Our target was a SnoaL-like domain protein from Erythrobacteraceae, with this sequence: MSIDQFAKDFTAAVREDRADDYTAMWADDIVSCEPGEGPMSRCEGREQLQQKHDWWNANAEVHSFECAGPYVVGDQFAVNYSMDVTMDGERNEFHETAIYTVRDGKIAEERFFYPTGE

The starting binder was this nanobody, numbered sequentially along its chain: EVKLVESGGGLVQPGGSLRLSCAASGFTLDFHKVGWYRQTPGKQRDLVADINLFGFTKYGDSVKGRFTISRDNTKNTVYLQMNSLKPEDTAVYYCAARLSANSPYDYWGQGTQVTVSS

The two are predicted to dock like this:
Amino acid sequence: MSIDQFAKDFTAAVREDRADDYTAMWADDIVSCEPGEGPMSRCEGREQLQQKHDWWNANAEVHSFECAGPYVVGDQFAVNYSMDVTMDGERNEFHETAIYTVRDGKIAEERFFYPTGE
Amino acid sequence: EVKLVESGGGLVQPGGSLRLSCAASGFTLDFHKVGWYRQTPGKQRDLVADINLFGFTKYGDSVKGRFTISRDNTKNTVYLQMNSLKPEDTAVYYCAARLSANSPYDYWGQGTQVTVSS
Repeated sequence: MSIDQFAKDFTAAVREDRADDYTAMWADDIVSCEPGEGPMSRCEGREQLQQKHDWWNANAEVHSFECAGPYVVGDQFAVNYSMDVTMDGERNEFHETAIYTVRDGKIAEERFFYPTGE
Repeated sequence: EVKLVESGGGLVQPGGSLRLSCAASGFTLDFHKVGWYRQTPGKQRDLVADINLFGFTKYGDSVKGRFTISRDNTKNTVYLQMNSLKPEDTAVYYCAARLSANSPYDYWGQGTQVTVSS
């Protein structure tokens, strides 16, 4: 499968909230990085990343969710996410860019970018 | 058996410093928002500072620039460094942790007294 088709399939699965499909595309040793220096700012492996997703699902009320992309360059692709979310009793819009690195037909790394001054 | 334990309180002169610690026992703080609150007799608990699972911080207006909240991911502990202490900072300081945005804090510590006087 070309990276173009892989990125398209992954982004569609995320856009449609098909978790079984997009988590199947994770490498066993996937690394997930977010801005910040908290305990969940870096997840290593499927188990830790799944725990972060489970936390999100339990704590975030998503009112809208949009994906722009994928935008493919080499063995990487970017997706821009826009979402309207209530968390901690506060409703906010979040905008972030994710860069995914593909290796051996799986997502080897995801890295998120968003403002950290809040 | 699940608890938060505050330490580091005491008597200090104006302009002095203290470092409060909040250690979790029986659970990990990996997914918790952790906050320091303070209370004087007859008043409600006021937010002093909090820090989320990604390390992002928020401060009450009266302590910005003087207090610093941090977390040590390896010690399951959150700290409050209090510099340039004023008599108005005299209070019982409580540590609290929660997972959910829409519920009360899951855990509160017993409190530690901070007294700032000549």

All the structures and binding outcomes here were computed, and none was measured.

The first mutant was F54H, in the binder's CDR2. Phe54 lay against the target's Glu34, Met40, Lys52 and Trp55, and its backbone hydrogen-bonded to Glu37, Gly38 and Ser41. The F54H form was predicted to perform worse than the template, meaning the best design so far. It could not be placed reliably, but the smaller, more polar histidine probably suited the methionine and tryptophan less well.

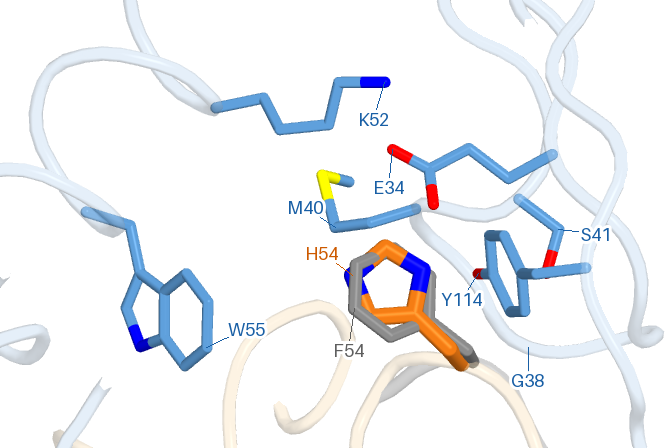
F54H laid onto the template's pose, with the old side chain gray, the new one orange, and target residues including Met40, Lys52 and Trp55 blue. Each close-up shows one of several predicted models, with close polar atoms joined by dashes; a bond that most other predictions lack is treated as absent in the text.

In CDR1, D30W replaced an aspartate that touched the target's Pro39 and Met40. Predicted binding went down relative to the template. No dependable model of the complex emerged, so we can only suspect that the indole was too bulky for this spot.

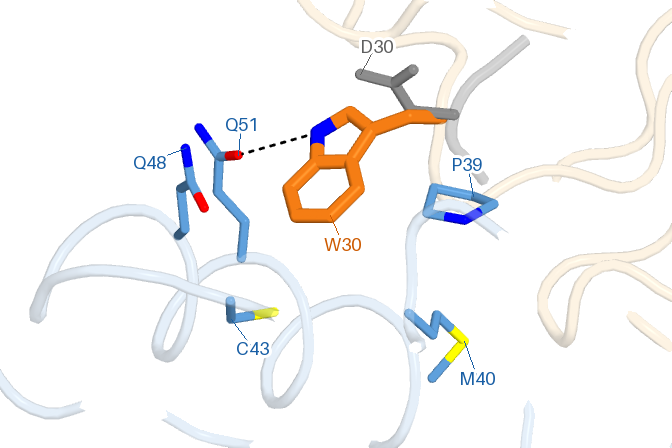
D30W beside the target's Pro39, Met40 and Gln51.

L53D changed a CDR2 leucine that rested on the target's Met40 and Trp55 and shared a backbone hydrogen bond with Met40. With L53D, the binder was expected to bind less tightly. Its placement was uncertain, but burying a carboxylate against nonpolar side chains would plausibly be costly.

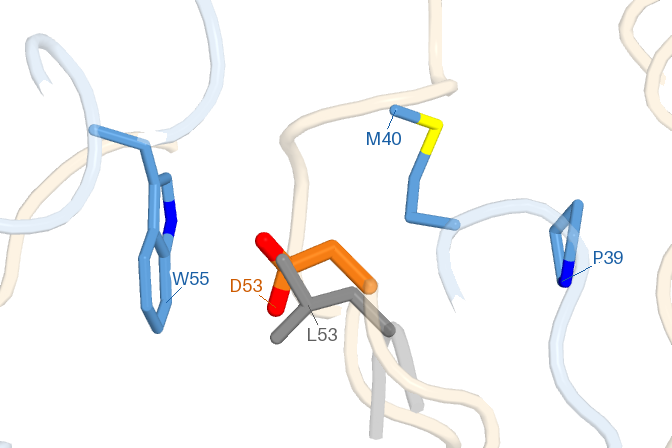
L53D with the target's Pro39, Met40 and Trp55.

F56Y added a hydroxyl to the CDR2 ring that met the target's Pro35, Gly36, Tyr114 and Thr116. For predicted binding, F56Y was about neutral, and the template stayed unchanged. Keeping the aromatic ring may have been enough, though the modelled complex was too uncertain to show whether the contacts survived.

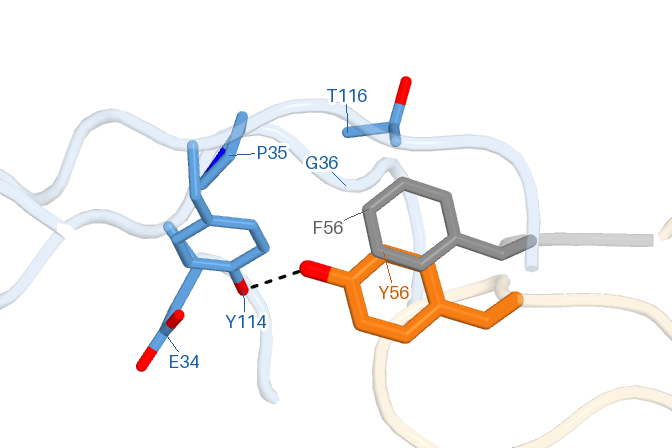
F56Y among the target's Pro35, Gly36, Tyr114 and Thr116.

F31Y made the same chemical change in CDR1, where Phe31 contacted the target's Met40, Gln51 and Trp55. This form performed worse than the template in the prediction. Its contacts could not be established, but the hydroxyl may have lacked room or a hydrogen-bonding partner.

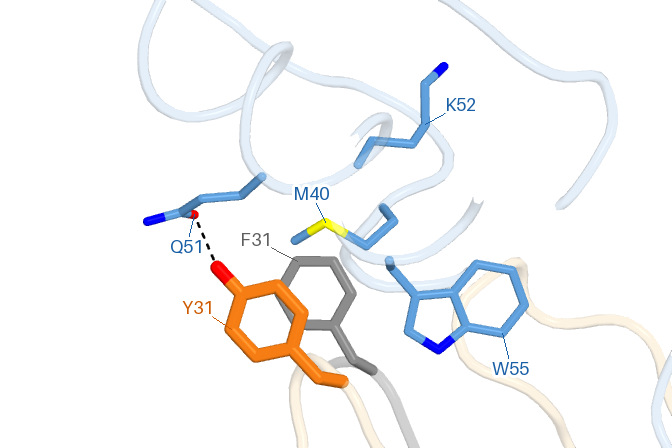
F31Y near the target's Met40, Gln51 and Trp55.

K33H replaced a CDR1 lysine that formed a salt bridge with the target's Asp88. Computed binding fell compared with the template. There was no trustworthy structure, but histidine, shorter and mostly uncharged at neutral pH, was likely a poorer partner for the aspartate.

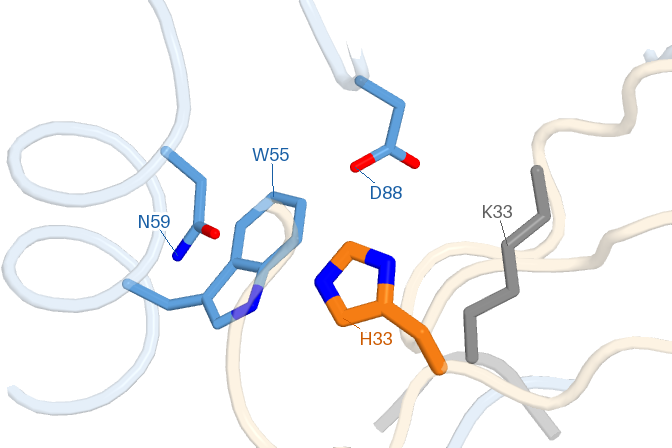
K33H with the target's Trp55, Asn59 and Asp88.

L53K put a positive charge where the binder's leucine met the target's Met40 and Trp55. With it, the binder was expected to hold on less tightly. The model gave no clear placement. Since both charges had now fared worse here, the loss of a nonpolar contact seemed the likelier cause than the sign of the charge.

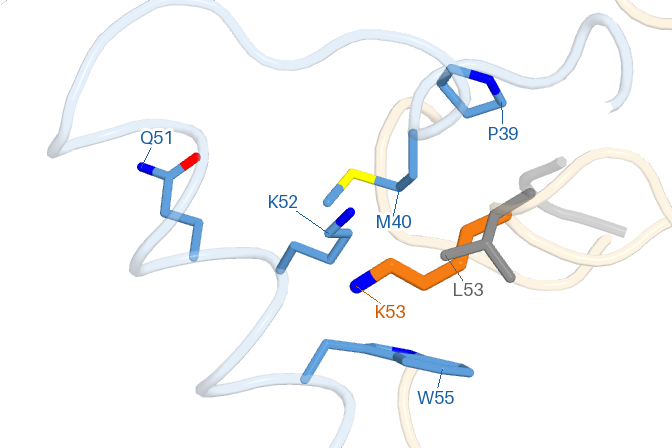
L53K near the target's Met40, Lys52 and Trp55.

L53I exchanged that same leucine, against the target's Met40 and Trp55, for its isomer. For binding, L53I was predicted to be detrimental. Again the geometry was unresolved. Isoleucine is similarly hydrophobic but branches closer to the backbone, which suggested that shape mattered too.

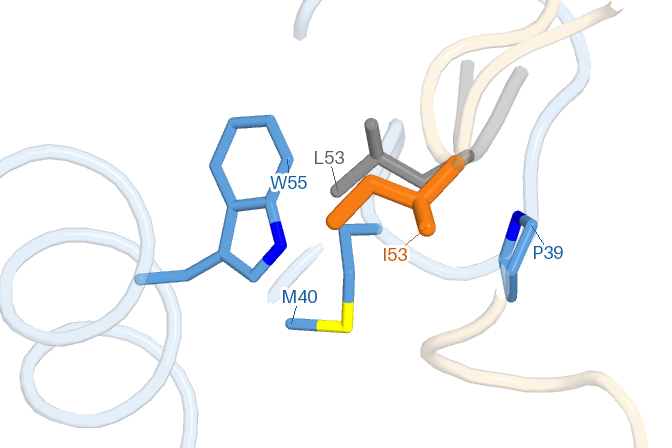
L53I beside the target's Pro39, Met40 and Trp55.

L53F offered the target's Met40 and Trp55 an aromatic ring in place of the leucine. The L53F form was modelled as performing worse than the template, and its position remained doubtful. With acidic, basic, isomeric and aromatic replacements all falling short, I would infer a close fit around leucine itself.

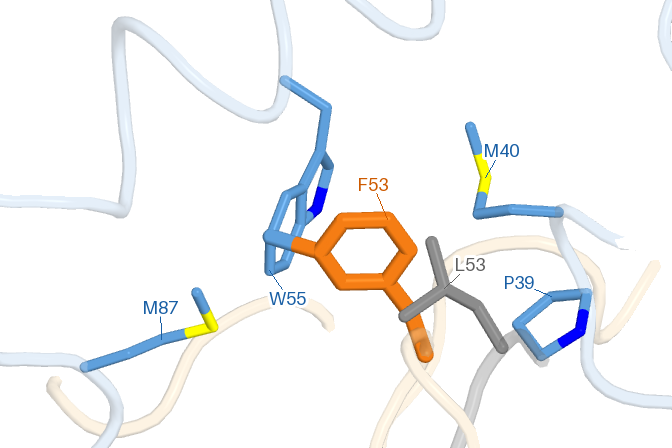
L53F with the target's Met40, Trp55 and Met87.

In CDR3, A101S changed an alanine that touched the target's Met87 and Asp88 and shared a backbone hydrogen bond with Gly89. Predicted binding went up, and this mutant became the template. Ser101 sat against the target's Asp88 and hydrogen-bonded to it through both backbone and side chain. Meanwhile, the binder's Arg98 lost its salt bridge to Asp88, and its Asn102 lost a hydrogen bond to the target's Gly89 backbone. The serine's new bonds apparently outweighed those losses.

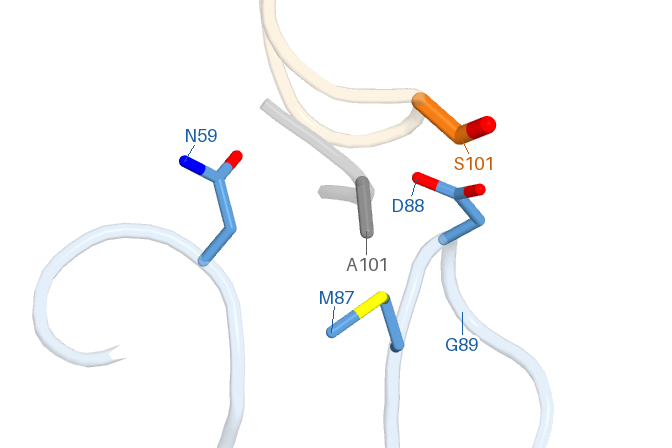
A101S near the target's Met87, Asp88 and Gly89.

D30N/F31T/L99Y altered CDR1 and CDR3 together. In the template, Asp30 touched the target's Pro39, Phe31 lay against its Met40, Gln51 and Trp55, and Leu99 only grazed its Trp55 and Asn59. With these substitutions, the binder was expected to bind far more tightly, and all three were carried forward.

Asn30 kept the contact with the target's Pro39, while Thr31 touched only Met40. Tyr99 settled against the target's helix at Trp55 and Ala58, hydrogen-bonding to the backbone of Asp54 and Trp55, while its own backbone bonded to Trp55 and Asn59. Elsewhere, the binder's Arg98 regained its salt bridge, Phe56 gained contact with the target's Pro35, and Ser100 bonded to the target's Ala58 backbone, although the binder's Ser101 lost its backbone bond to Asp88. Tyrosine, offering both a ring and a hydroxyl to the helix, was a tempting explanation, but none of the three substitutions was tested alone.

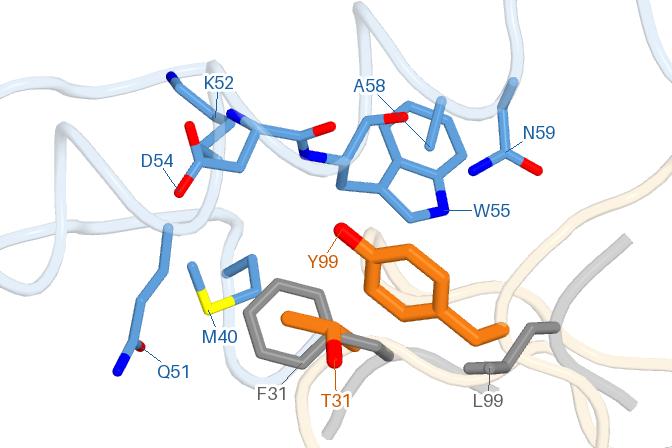
F31T/L99Y with the target's Met40, Asp54, Trp55, Ala58 and Asn59.

K33H/F56H/Y99L changed the lysine paired with the target's Asp88, the phenylalanine by its Pro35 and Tyr114, and the tyrosine on its helix. For predicted binding, the combination was strongly detrimental. No reliable complex was obtained. K33H had already hurt alone, and removing the tyrosine probably added to the damage, but the individual shares could not be separated.

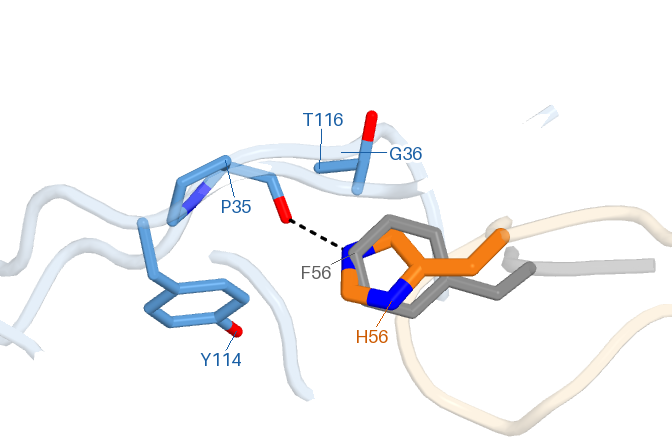
F56H among the target's Pro35, Gly36, Tyr114 and Thr116.

S101L replaced the serine, which by now touched the target's Asp88, hydrogen-bonded to that residue's backbone, and used its own backbone to bond to Asn59. The S101L form was predicted to perform on a par with the template and was not kept. Leu101 retained the backbone bond and contacted the target's Asn59, Met87 and Asp88, while the binder's Ser100 lost its bond to Ala58. Broader packing may have roughly repaid the lost hydrogen bonding.

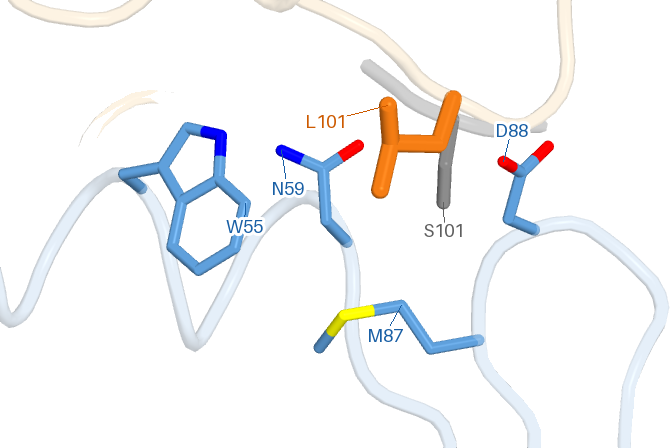
S101L beside the target's Asn59, Met87 and Asp88.

N52D changed a CDR2 asparagine that had no persistent contact with the target. Computed binding dropped sharply. Asp52 made no lasting contact either, yet the binder's Phe56 lost touch with the target's Pro35, and the binder's Tyr99 and Ser100 lost their bonds to the backbone of the target's Trp55 and Ala58. Perhaps the new charge disturbed CDR2 or was repelled by this acidic target, though the contacts did not reveal the cause.

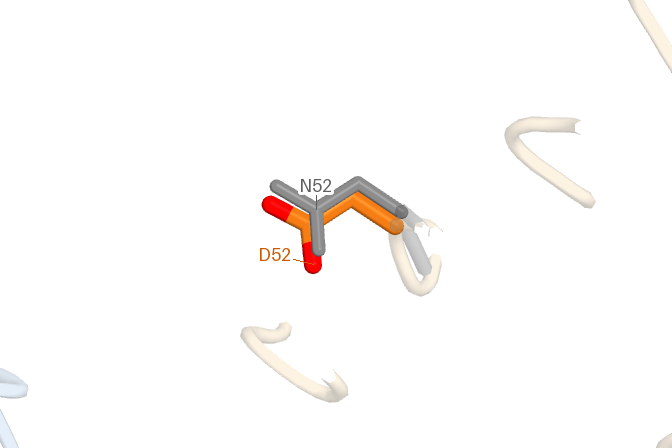
N52D, with no target residue close enough to be drawn.

F56W/R98E/Y99D enlarged the ring by the target's Pro35 and Tyr114, reversed the charge paired with its Asp88, and replaced the tyrosine against its Trp55 and Ala58. This binder was expected to bind far less tightly. It could not be positioned with confidence. Repulsion from Asp88 and the loss of aromatic packing on the helix were plausible reasons, but no single substitution could be blamed.

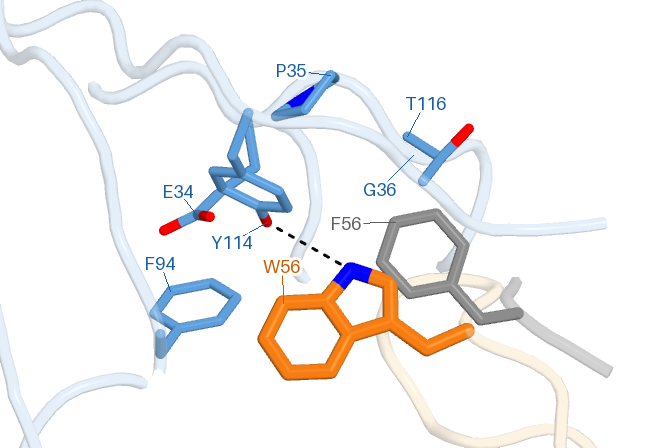
F56W near the target's Pro35, Phe94, Tyr114 and Thr116.

S100Y replaced the CDR3 serine that hydrogen-bonded to the backbone of the target's Ala58. For binding, S100Y was predicted to be beneficial, and it joined the template. Tyr100 leaned on Ala58 in place of that bond, and the binder's Tyr99 lost the bond from its backbone to the target's Trp55. Covering the alanine's nonpolar surface with a broad ring was presumably worth more than those hydrogen bonds.

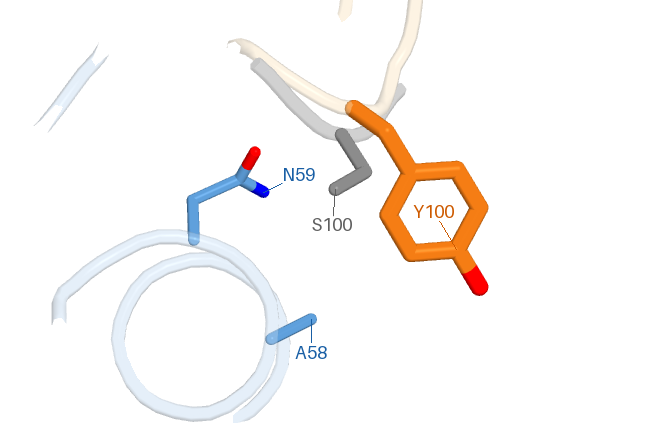
S100Y with the target's Ala58 and Asn59.

H32Y changed a CDR1 histidine with no stable contact to the target. In the computation, the H32Y form performed better than the template and took its place. Tyr32 made no stable contact either, so the interface did not explain the gain. It may have steadied the binder's own loops.

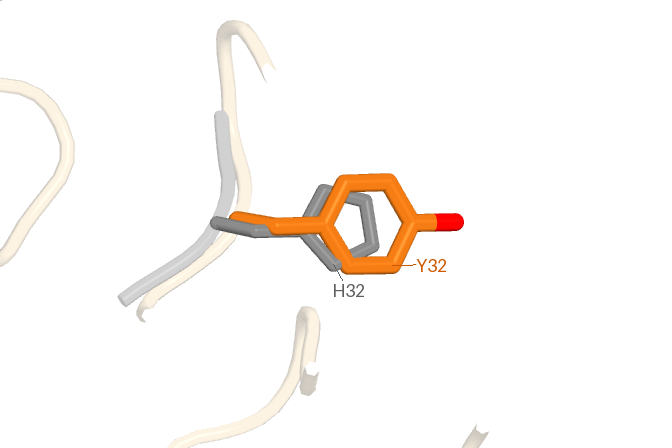
H32Y, with no target residue near enough to be shown.

N52D was then made on this updated template, where Asn52 still had no regular contact with the target. Predicted binding was again far down, and this time there was no credible placement. The same result in two backgrounds suggested that the asparagine, or at least the absence of a negative charge there, mattered indirectly.

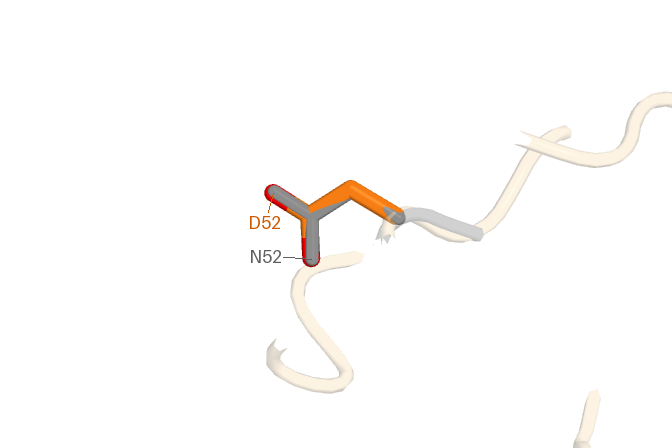
N52D laid onto the template's pose, with no target residue close enough to be drawn.

L53W/F54L/F56V reworked CDR2, where Leu53 and Phe54 both lay against the target's Met40 and Trp55, and Phe56 met its Pro35, Gly36, Tyr114 and Thr116. With these substitutions, the binder was expected to bind much less tightly. The new contacts could not be resolved. Crowding at position 53 and the loss of the neighbouring rings could each have contributed.

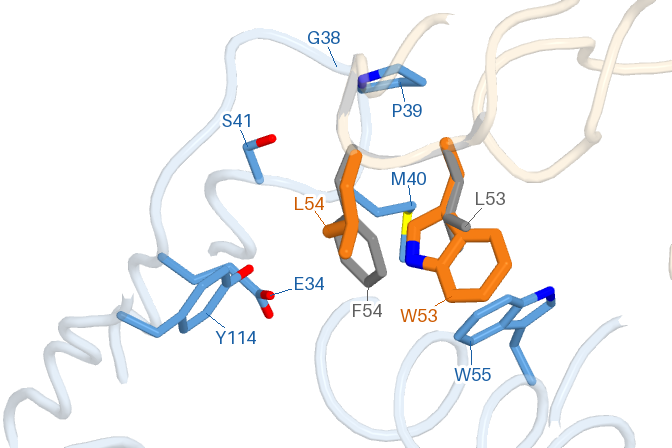
L53W/F54L laid onto the template's pose, near the target's Glu34, Met40 and Trp55.

The best design overall therefore carried D30N/F31T/H32Y/L99Y/S100Y/A101S. It was predicted to bind far better than the starting nanobody, and its interface was modelled with confidence.

Its sequence was: EVKLVESGGGLVQPGGSLRLSCAASGFTLNTYKVGWYRQTPGKQRDLVADINLFGFTKYGDSVKGRFTISRDNTKNTVYLQMNSLKPEDTAVYYCAARYYSNSPYDYWGQGTQVTVSS

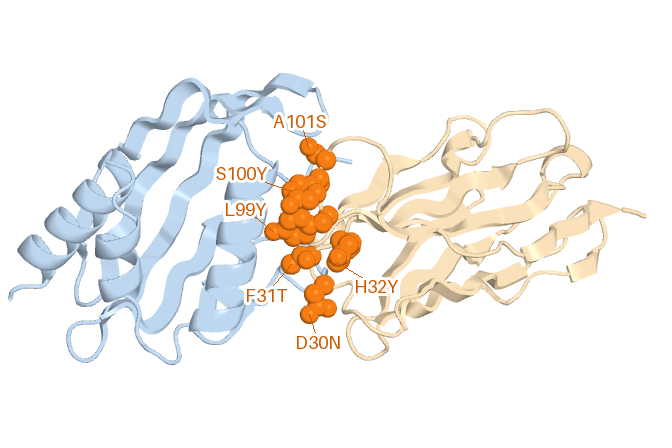
The whole final complex, with the target pale blue, the binder pale orange, and the side chains that differ from the start as orange spheres.

So what did this target want from a binder? In CDR2, the predictions favored Leu53 and Phe54, fitted against the target's Met40 and Trp55 and held by backbone hydrogen bonds to its loop from Glu37 to Ser41. At binder position 56, facing the target's Pro35 and Tyr114, phenylalanine and tyrosine served about equally. The binder's framework residues Arg71 and Asn73 also touched the target's Pro39, but were never varied.

In CDR3, the predictions favored tyrosines at 99 and 100, along the target's helix from Trp55 to Asn59, with the caveat that Tyr99 arrived together with Asn30 and Thr31 in CDR1. Around the target's Asp88, they favored the positive charges of the binder's Lys33 and, less certainly, Arg98. Serine improved on alanine at binder position 101, where leucine later did about as well, and Tyr32 helped without steady contact.

The changes to avoid, by these predictions, were charging or reshaping the binder's Leu53, histidine at 33 or 54, tryptophan at 30, tyrosine at 31, and probably acidic residues at 98 and 99. Aspartate at 52 was strongly disfavored too, even though that position made no lasting contact with the target.